The target is general stress protein CsbD from Reyranella.

Target sequence: MATQDQAANARKLLQQDIHVKWNKFSEQEVGAIKSNDDLVVQLVAKYGLAKDAAQRDADALLKGRSL

Starting nanobody, numbered sequentially along the chain: QVQLVESGGGLVQAGDSLRLSCAASGRTSGLVIMAWFRQAPGKEREFVAAILLVYTNTYYADSVRGRFTISKDNAKNTVNLRMNSLKSEDTAIYYCAARTPGSAFDGFSPSSFSYWGQGTQVTVSS

Predicted structure:
């Protein structure tokens, strides 16, 4: 219970950070991002970034957290 | 920049209720969490309650769960803390804090929050 609540809370907080940072994503689209690697893929697709730029931007926001 | 201003503190008796408000101004569109912390004399600043500003989930320290309620105004620039069944142990300076995306997140610790108000004193006499 507590560990599962901690993981769900962490995911929700990270999703909100992503949604606010990159507002071209809808809340539903953010909820569908499956992993840190998927975030990079979705940033490339939605923002037209080069992959290495998307990776750097994702790493800076994630700060070691996992989707 | 973001400025946070707390109000609603005061002197009350044990068992009373009190409502704190935190008004955010400036470039508030990037804020993701607003929270209340408190600091009693000689103690470290401790987490009280938090609310996600977009997703609206709420979180409470165990010591206040069931007695305190955090909420945001529909205008979303104001966050309130309704404090019921106050105890002398609740005496502290209460601080409003806010977080933006991209900062390291270390749970609901003070280091996770970039913006802080000046604090409002709550004193609960027995």
């Amino acid at each position: 219970m507590a560990t599962q609540d901690q993981a769900a809370n962490a995911r929700k907080l990270l999703q909100q950070d992503i949604h606010v940072k990159w507002n071209k994503f809808s809340e539903q689209e953010v909820g569908a991002i499956k992993s840190n690697d998927d975030l990079v893929v979705q940033l490339v697709a939605k923002y037209g970034l080069a992959k290495d730029a998307a990776q750097r931007d994702a790493d800076a926001l994630l700060k070691g957290r996992s989707l | 920049q973001v400025q946070l201003v707390e109000s609603g503190g005061g002197l009350v008796q044990a068992g009373d209720s009190l409502r704190l408000s935190c008004a955010a101004s400036g470039r508030t569109s990037g804020l993701v969490i607003m929270a209340w912390f408190r600091q009693a004399p000689g103690k470290e600043r401790e987490f009280v309650a938090a609310i996600l500003l977009v997703y609206t989930n709420t979180y409470y320290a165990d010591s206040v769960r069931g007695r305190f309620t955090i909420s945001k105004d529909n205008a979303k620039n104001t966050v309130n803390l309704r404090m019921n069944s106050l105890k002398s142990e609740d005496t502290a300076i209460y601080y409003c804090a806010a977080r933006t995306p991209g900062s390291a997140f270390d749970g609901f610790s003070p280091s996770s929050f970039s913006y802080w108000g000046q604090g409002t004193q709550v004193t609960v006499s027995s």

All structures and binding effects described here are computed, and only experiments could confirm them.

Trial 1 makes the substitutions Ala104Ile and Phe108Tyr in the binder's CDR3, and predicted binding is reduced. The larger Ile104 rests against target Lys63, which alanine only grazed, while Tyr108 keeps the phenylalanine's contact with target Leu13. In CDR2, Asn57 gains contact with target Lys12, but Leu53 loses a backbone hydrogen bond to target Gln16. The added contacts bring no net benefit, and the starting sequence remains the working design.

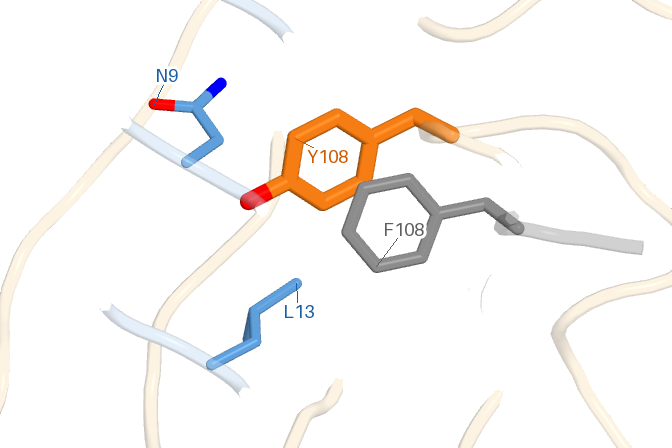
Phe108Tyr beside target Asn9 and Leu13, with the old side chain in gray, the new one in orange and target residues in blue. Only one of the repeated predictions is pictured each time, with dashes for its possible hydrogen bonds; the text goes by what most predictions agree on, which may be fewer bonds.

Trial 2 combines Asn57Asp in CDR2 with Phe105Ala in CDR3. Predicted affinity increases, and this becomes the working design. Asp57 settles against target Lys12, which asparagine hardly reached, and their opposite charges plausibly help. The gain comes even though Ala105 gives up the ring's contacts with target Leu13 and Arg65, binder Arg99 loses its salt bridge to target Asp17, and the Leu53 hydrogen bond disappears.

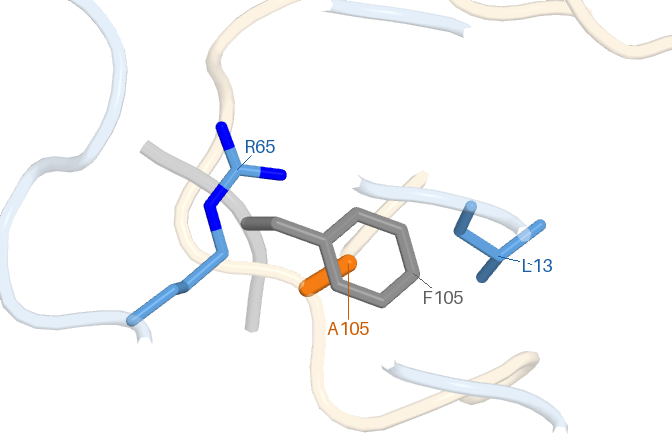
Phe105Ala near target Leu13 and Arg65.

With Val32Asn in CDR1 and Gly102Ser in CDR3, trial 3 leaves predicted binding essentially unchanged. Asn32 keeps the backbone hydrogen bond to target Gln16 and adds a bond to target Asp17, as an amide can and valine's side chain cannot. Ser102, however, loses glycine's backbone hydrogen bonds to target Asp17 and Lys63. These effects may cancel, and neither substitution is kept.

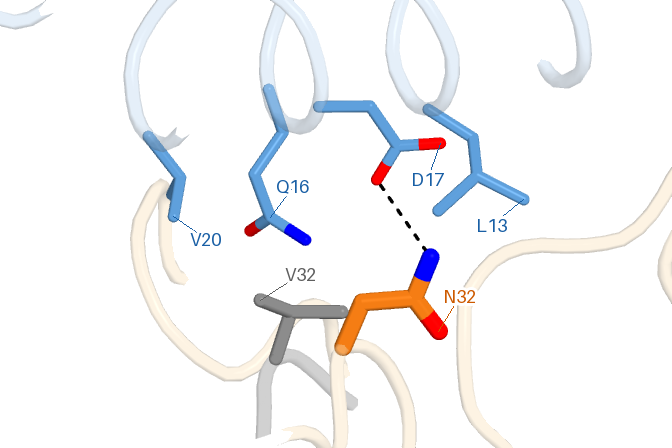
Val32Asn with target Leu13, Gln16, Asp17 and Val20.

Trial 4 joins Val32Asn to Gly107Thr and Phe113Tyr in CDR3, giving a better predicted binder. Asn32 again bonds to target Gln16 and Asp17, and also touches Leu13. Thr107 hydrogen-bonds to target Asn9, where glycine offered no side chain, while position 113 has no lasting target contact in either form. The pose shifts, and binder Tyr55 gains a hydrogen bond to target His19. The new polar contacts are a likely explanation, though no substitution is isolated. All three enter the working design.

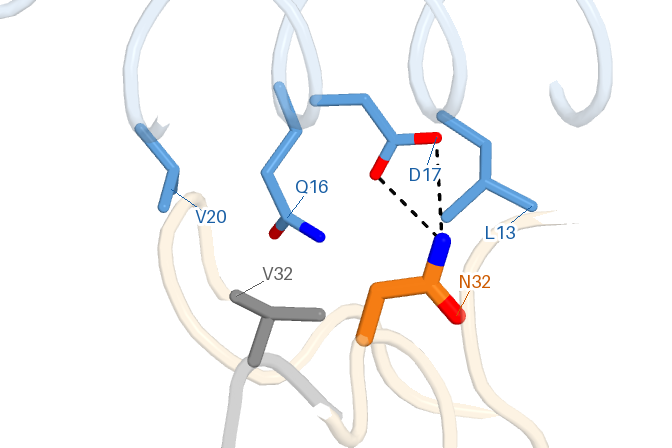
Val32Asn among target Leu13, Gln16, Asp17 and Val20.

In trial 5, Asn32Leu and the CDR2 substitution Tyr59Trp are predicted to impair binding severely. No reliable complex emerges, so any explanation rests on the earlier contacts. Leucine is close to asparagine in size but has no polar group for target Asp17, and tryptophan may be too bulky where tyrosine lay against target Asn9. Both are discarded.

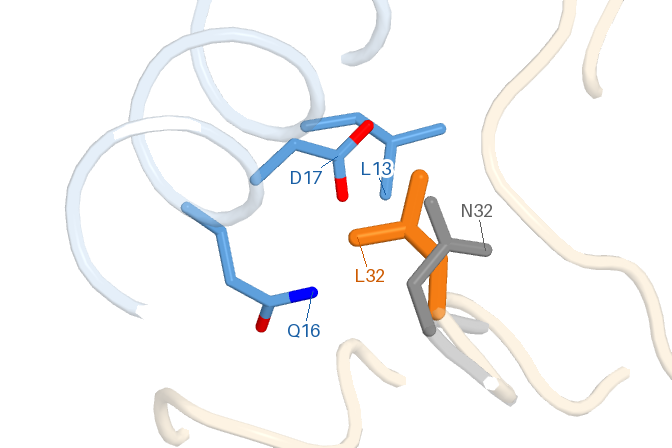
Asn32Leu laid onto the earlier design's pose, with target Leu13, Gln16 and Asp17.

Trial 6 introduces Asn32His, Tyr55Asp and Gly102Glu. Predicted affinity falls sharply, and the variant is dropped, with its position on the target uncertain. In the working design, Tyr55 of CDR2 spans target Lys12, Gln15, Gln16, His19 and Glu27. Aspartate is too short to cover that surface and could be repelled by Glu27. The other two substitutions may also disturb hydrogen bonds, from Asn32 to target Asp17 and from the Gly102 backbone to target Arg65.

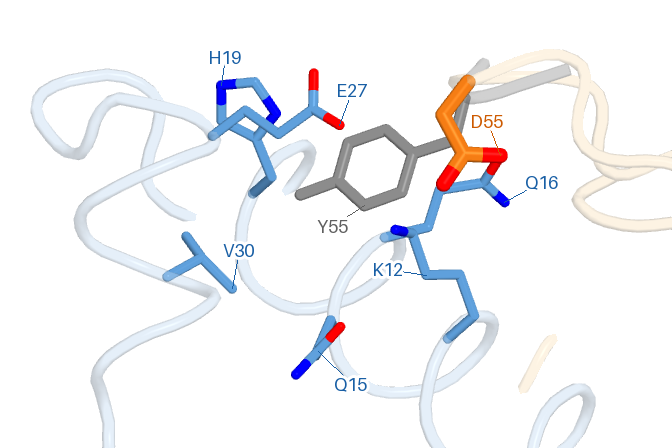
Tyr55Asp laid onto the earlier design's pose, with target Lys12, Gln15, Gln16, His19, Glu27 and Val30.

Asn32Val and Asp57Asn restore two starting residues in trial 7, and the result is a much poorer predicted binder with no dependable pose. Valine cannot supply the side-chain hydrogen bond to target Asp17, and neutral asparagine cannot form the salt bridge that Asp57 now makes with target Lys12. The working design, which is retained, appears to rely on at least one of these links.

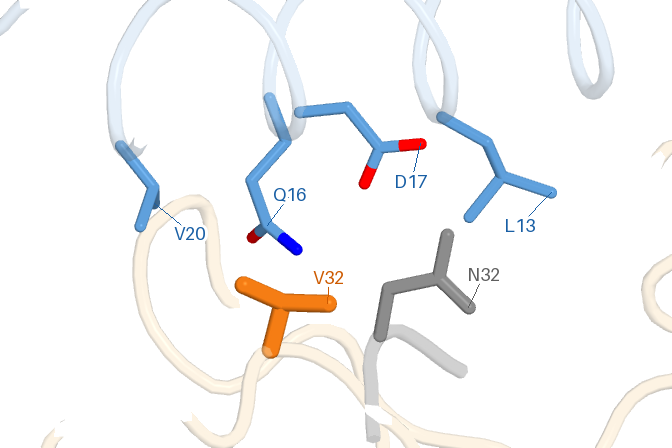
Asn32Val with target Leu13, Gln16, Asp17 and Val20.

Trial 8 pairs Ile33Val in CDR1 with Tyr55Lys, and predicted binding is greatly reduced. The shorter Val33 scarcely reaches target Leu13, against which isoleucine rested. Lys55 keeps the backbone bond to target Gln16 and the contact with Glu27, but loses the rest of tyrosine's interactions. The pose shifts, and binder Asn32 and Leu52 also leave target Leu13. A flexible chain seems a poor replacement for a broad ring, even beside an opposite charge. The pair is rejected.

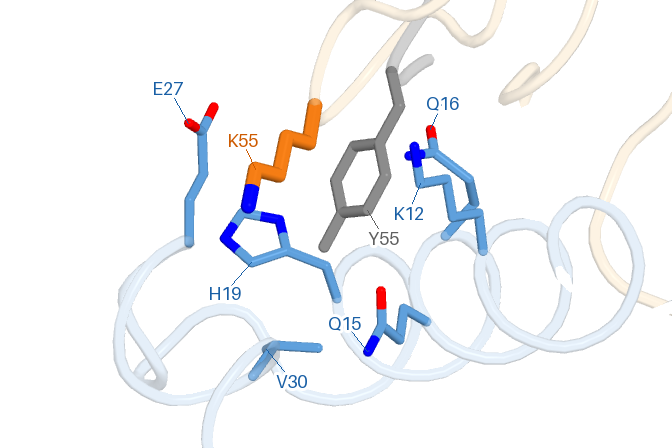
Tyr55Lys with target Lys12, Gln15, Gln16, His19, Glu27 and Val30.

For trial 9, Asp57Asn accompanies Asp106Pro in CDR3. Predicted affinity decreases steeply, so the working design stands. Asn57 still touches target Lys12, but without the salt bridge. Pro106 loses aspartate's hydrogen bond to target Gln6, and nearby Gly102 and Phe108 lose contacts with target Arg65 and Asn9, respectively. Both the missing charge and proline's constraint on the loop could contribute.

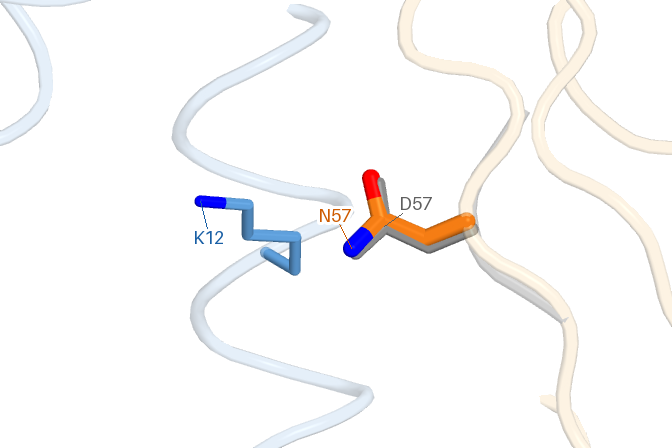
Asp57Asn beside target Lys12.

Trial 10 makes Ile33Ala and Gly102Ser, which are predicted to improve binding and are carried forward. Ala33 gives up most of isoleucine's contact with target Leu13, while Ser102 preserves the backbone hydrogen bond to target Arg65. The gains appear at binder Thr107, which now lies against target Asn9 and Leu13 and adds a backbone bond to Asn9. The benefit may therefore be indirect, through a better seating of CDR3.

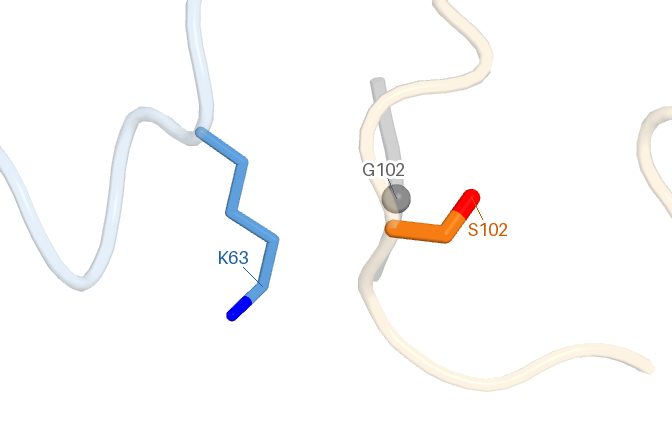
Gly102Ser near target Lys63.

Predicted binding is reduced by the two CDR3 substitutions of trial 11, Arg99Ala and Ser102Pro. Arg99 only brushed target Leu13, and alanine makes no consistent contact. Pro102 loses the backbone hydrogen bond to target Arg65, perhaps because its ring restricts the loop. Binder Ser103 gains contacts with target Leu13 and Asp17, but Pro101 leaves Asp17 and Tyr55 loses its bond to target His19. Neither substitution is adopted.

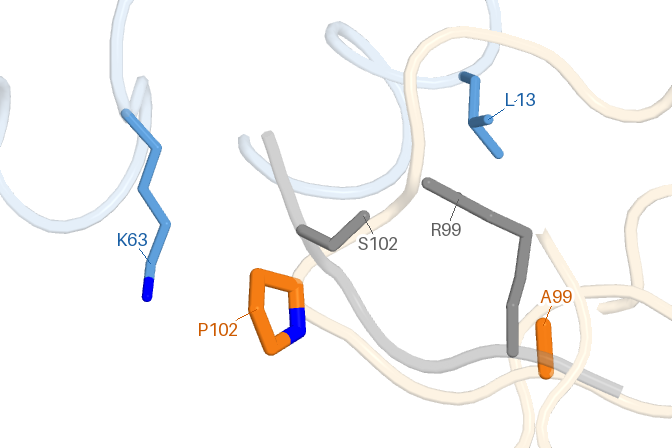
Ser102Pro and Arg99Ala with target Leu13 and Lys63.

Trial 12 applies Tyr59Phe and Asp106Gly; predicted affinity increases, making this the working design. Phe59 meets target Asn9 as tyrosine did, so the hydroxyl seems dispensable. Gly106 gives up aspartate's hydrogen bond and contact with target Gln6 and only skims Asn9, Ala10 and Leu13. Meanwhile, binder Ser103 reaches target Lys63, and Tyr55 recovers a bond to the backbone of target Gln15. Glycine may let the loop settle more comfortably, although the contacts alone do not establish why the pair helps.

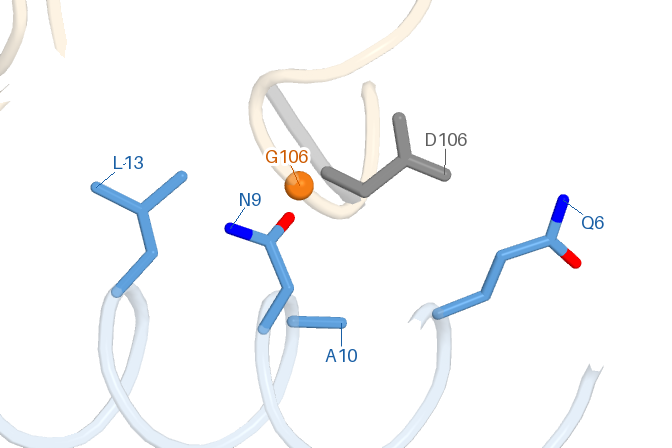
Asp106Gly with target Gln6, Asn9, Ala10 and Leu13.

Asn32Glu, Asp57Asn and Thr107Gly together make trial 13 a far poorer predicted binder, and it is set aside. The complex cannot be modelled with confidence, but three polar links are at stake. Glu32 would bring a negative charge next to target Asp17, Asn57 cannot form the salt bridge to target Lys12, and Gly107 lacks the side chain that met target Asn9.

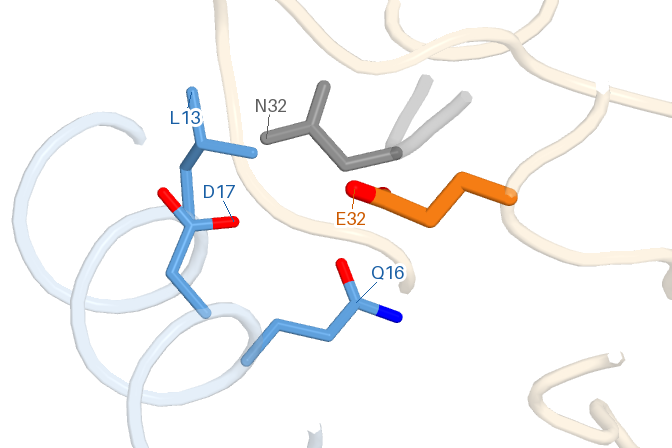
Asn32Glu with target Leu13, Gln16 and Asp17.

Trial 14 changes CDR3 with Ser103Trp and Phe108Thr, and predicted affinity decreases. Despite its size, Trp103 only grazes target Lys63, which serine contacted directly. Phe108 covered target Met1, Asp5, Gln6 and Asn9, whereas Thr108 offers just a hydrogen bond to Gln6. Neighboring Thr107 also loses its hold on target Asn9, suggesting that the ring helps position this stretch of loop. The working design is unchanged.

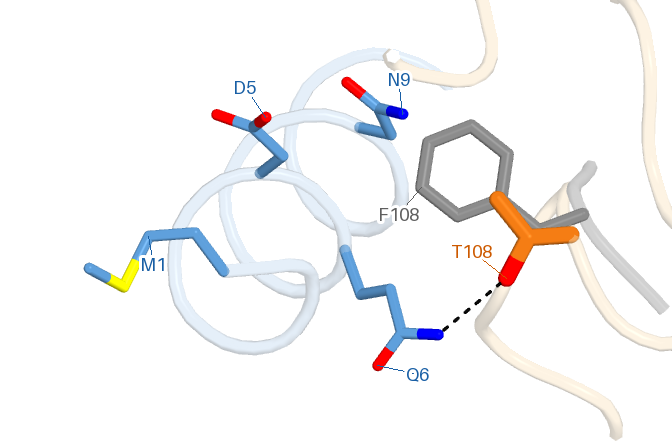
Phe108Thr with target Met1, Asp5, Gln6 and Asn9.

In trial 15, Arg99Phe and Thr107Tyr cause a large drop in predicted binding. Phe99 removes a positive charge near target Arg65, and both new rings touch target Leu13. However, Tyr107 loses both of threonine's hydrogen bonds to target Asn9, while binder Leu53 and Ser102 lose backbone bonds to target Gln16 and Arg65, respectively. Added hydrophobic contact apparently cannot make up for these losses, and the pair is not kept.

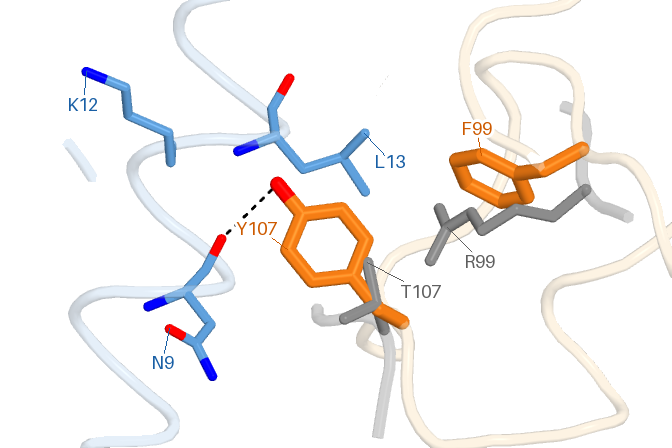
Thr107Tyr and Arg99Phe with target Asn9, Lys12 and Leu13.

Trial 16 brings back starting residues with Asn32Val and Gly106Asp. Predicted binding is strongly reduced, and the variant is discarded. Val32 retains the backbone bond to target Gln16 but loses the bond to Asp17 and the contact with Leu13. Asp106 remains only loosely in touch with the target, without its former bond to Gln6. The binder's own Arg65 gains a salt bridge to target Asp5, which evidently does not compensate.

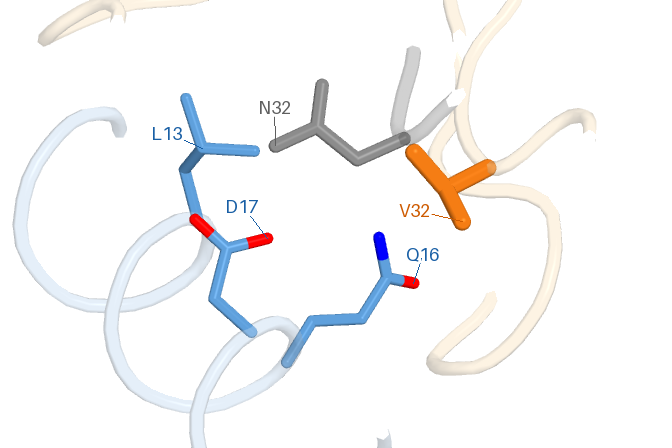
Asn32Val beside target Leu13, Gln16 and Asp17.

The adjacent CDR2 substitutions of trial 17, Val54Phe and Tyr55Ser, are predicted to impair binding markedly. Phe54 keeps valine's contacts with target Gln16 and Val20 and extends to His19 and Glu27, covering part of tyrosine's former site. Ser55 scarcely meets the target, however, and tyrosine's hydrogen bonds to target Gln15, Gln16 and His19 are gone. A ring one position earlier does not appear to do the same job, and the working design stays.

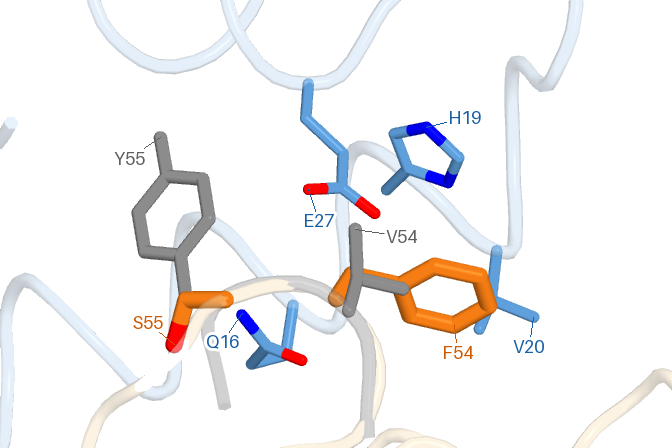
Tyr55Ser and Val54Phe, with the old binder laid onto the new pose, beside target Gln16, His19, Val20 and Glu27.

Trial 18 combines Tyr55Met with Pro101Gly in CDR3, and predicted affinity decreases greatly, leaving no trustworthy pose. Methionine is hydrophobic but lacks tyrosine's flat face and hydroxyl. Glycine removes the proline ring that rested on target Asp17 and may loosen the loop. Either could account for the loss, and neither is kept.

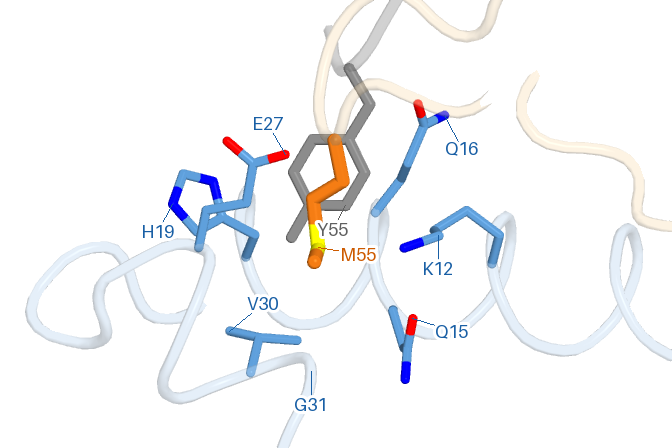
Tyr55Met with target Lys12, Gln15, Gln16, His19, Glu27, Val30 and Gly31.

The best design overall is the one from trial 12, a far better predicted binder than the start, with a confidently modelled interface. It carries Val32Asn, Ile33Ala, Asn57Asp, Tyr59Phe, Gly102Ser, Phe105Ala, Asp106Gly, Gly107Thr and Phe113Tyr.

Final sequence: QVQLVESGGGLVQAGDSLRLSCAASGRTSGLNAMAWFRQAPGKEREFVAAILLVYTDTFYADSVRGRFTISKDNAKNTVNLRMNSLKSEDTAIYYCAARTPSSAAGTFSPSSYSYWGQGTQVTVSS

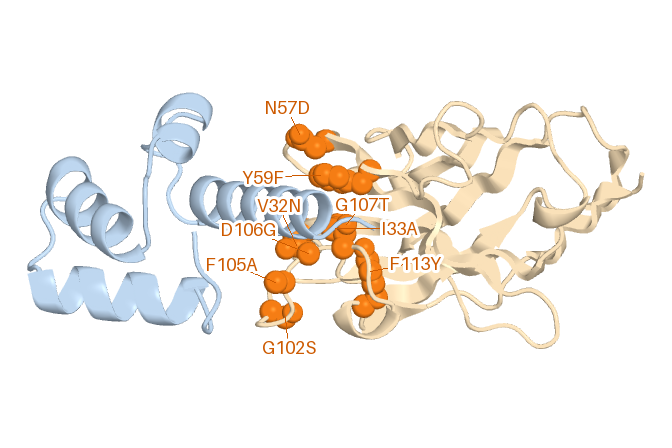
The whole final complex, with the target in pale blue, the binder in pale orange and side chains that differ from the start as orange spheres.

The predictions favor a binder that follows the target's helical face from Asp5 to Val20 with well-placed polar groups and a few aromatic rings. Because the substitutions come in groups, the evidence for each position is indirect. CDR2 carries much of the interface, with Tyr55 spread from target Lys12 to Glu27, the backbone of residues 53 to 55 bonded to target Gln16, and a negative Asp57 paired with target Lys12. In CDR1, the small amide of Asn32 suits target Asp17. Target Asn9 is best met by the compact, hydrogen-bonding Thr107, flanked by the rings of Phe59 and Phe108. Small residues are accommodated at binder positions 33, 102, 103, 105 and 106.

The predictions argue against replacing Asn32 or Tyr55, or neutralizing Asp57, since every variant that does so loses much of its predicted affinity. They also disfavor variants with proline at binder position 102 or 106, a small side chain at 108, or large rings at 99, 103 or 107. On this target, extra bulk is a poor trade when it comes at the cost of established hydrogen bonds.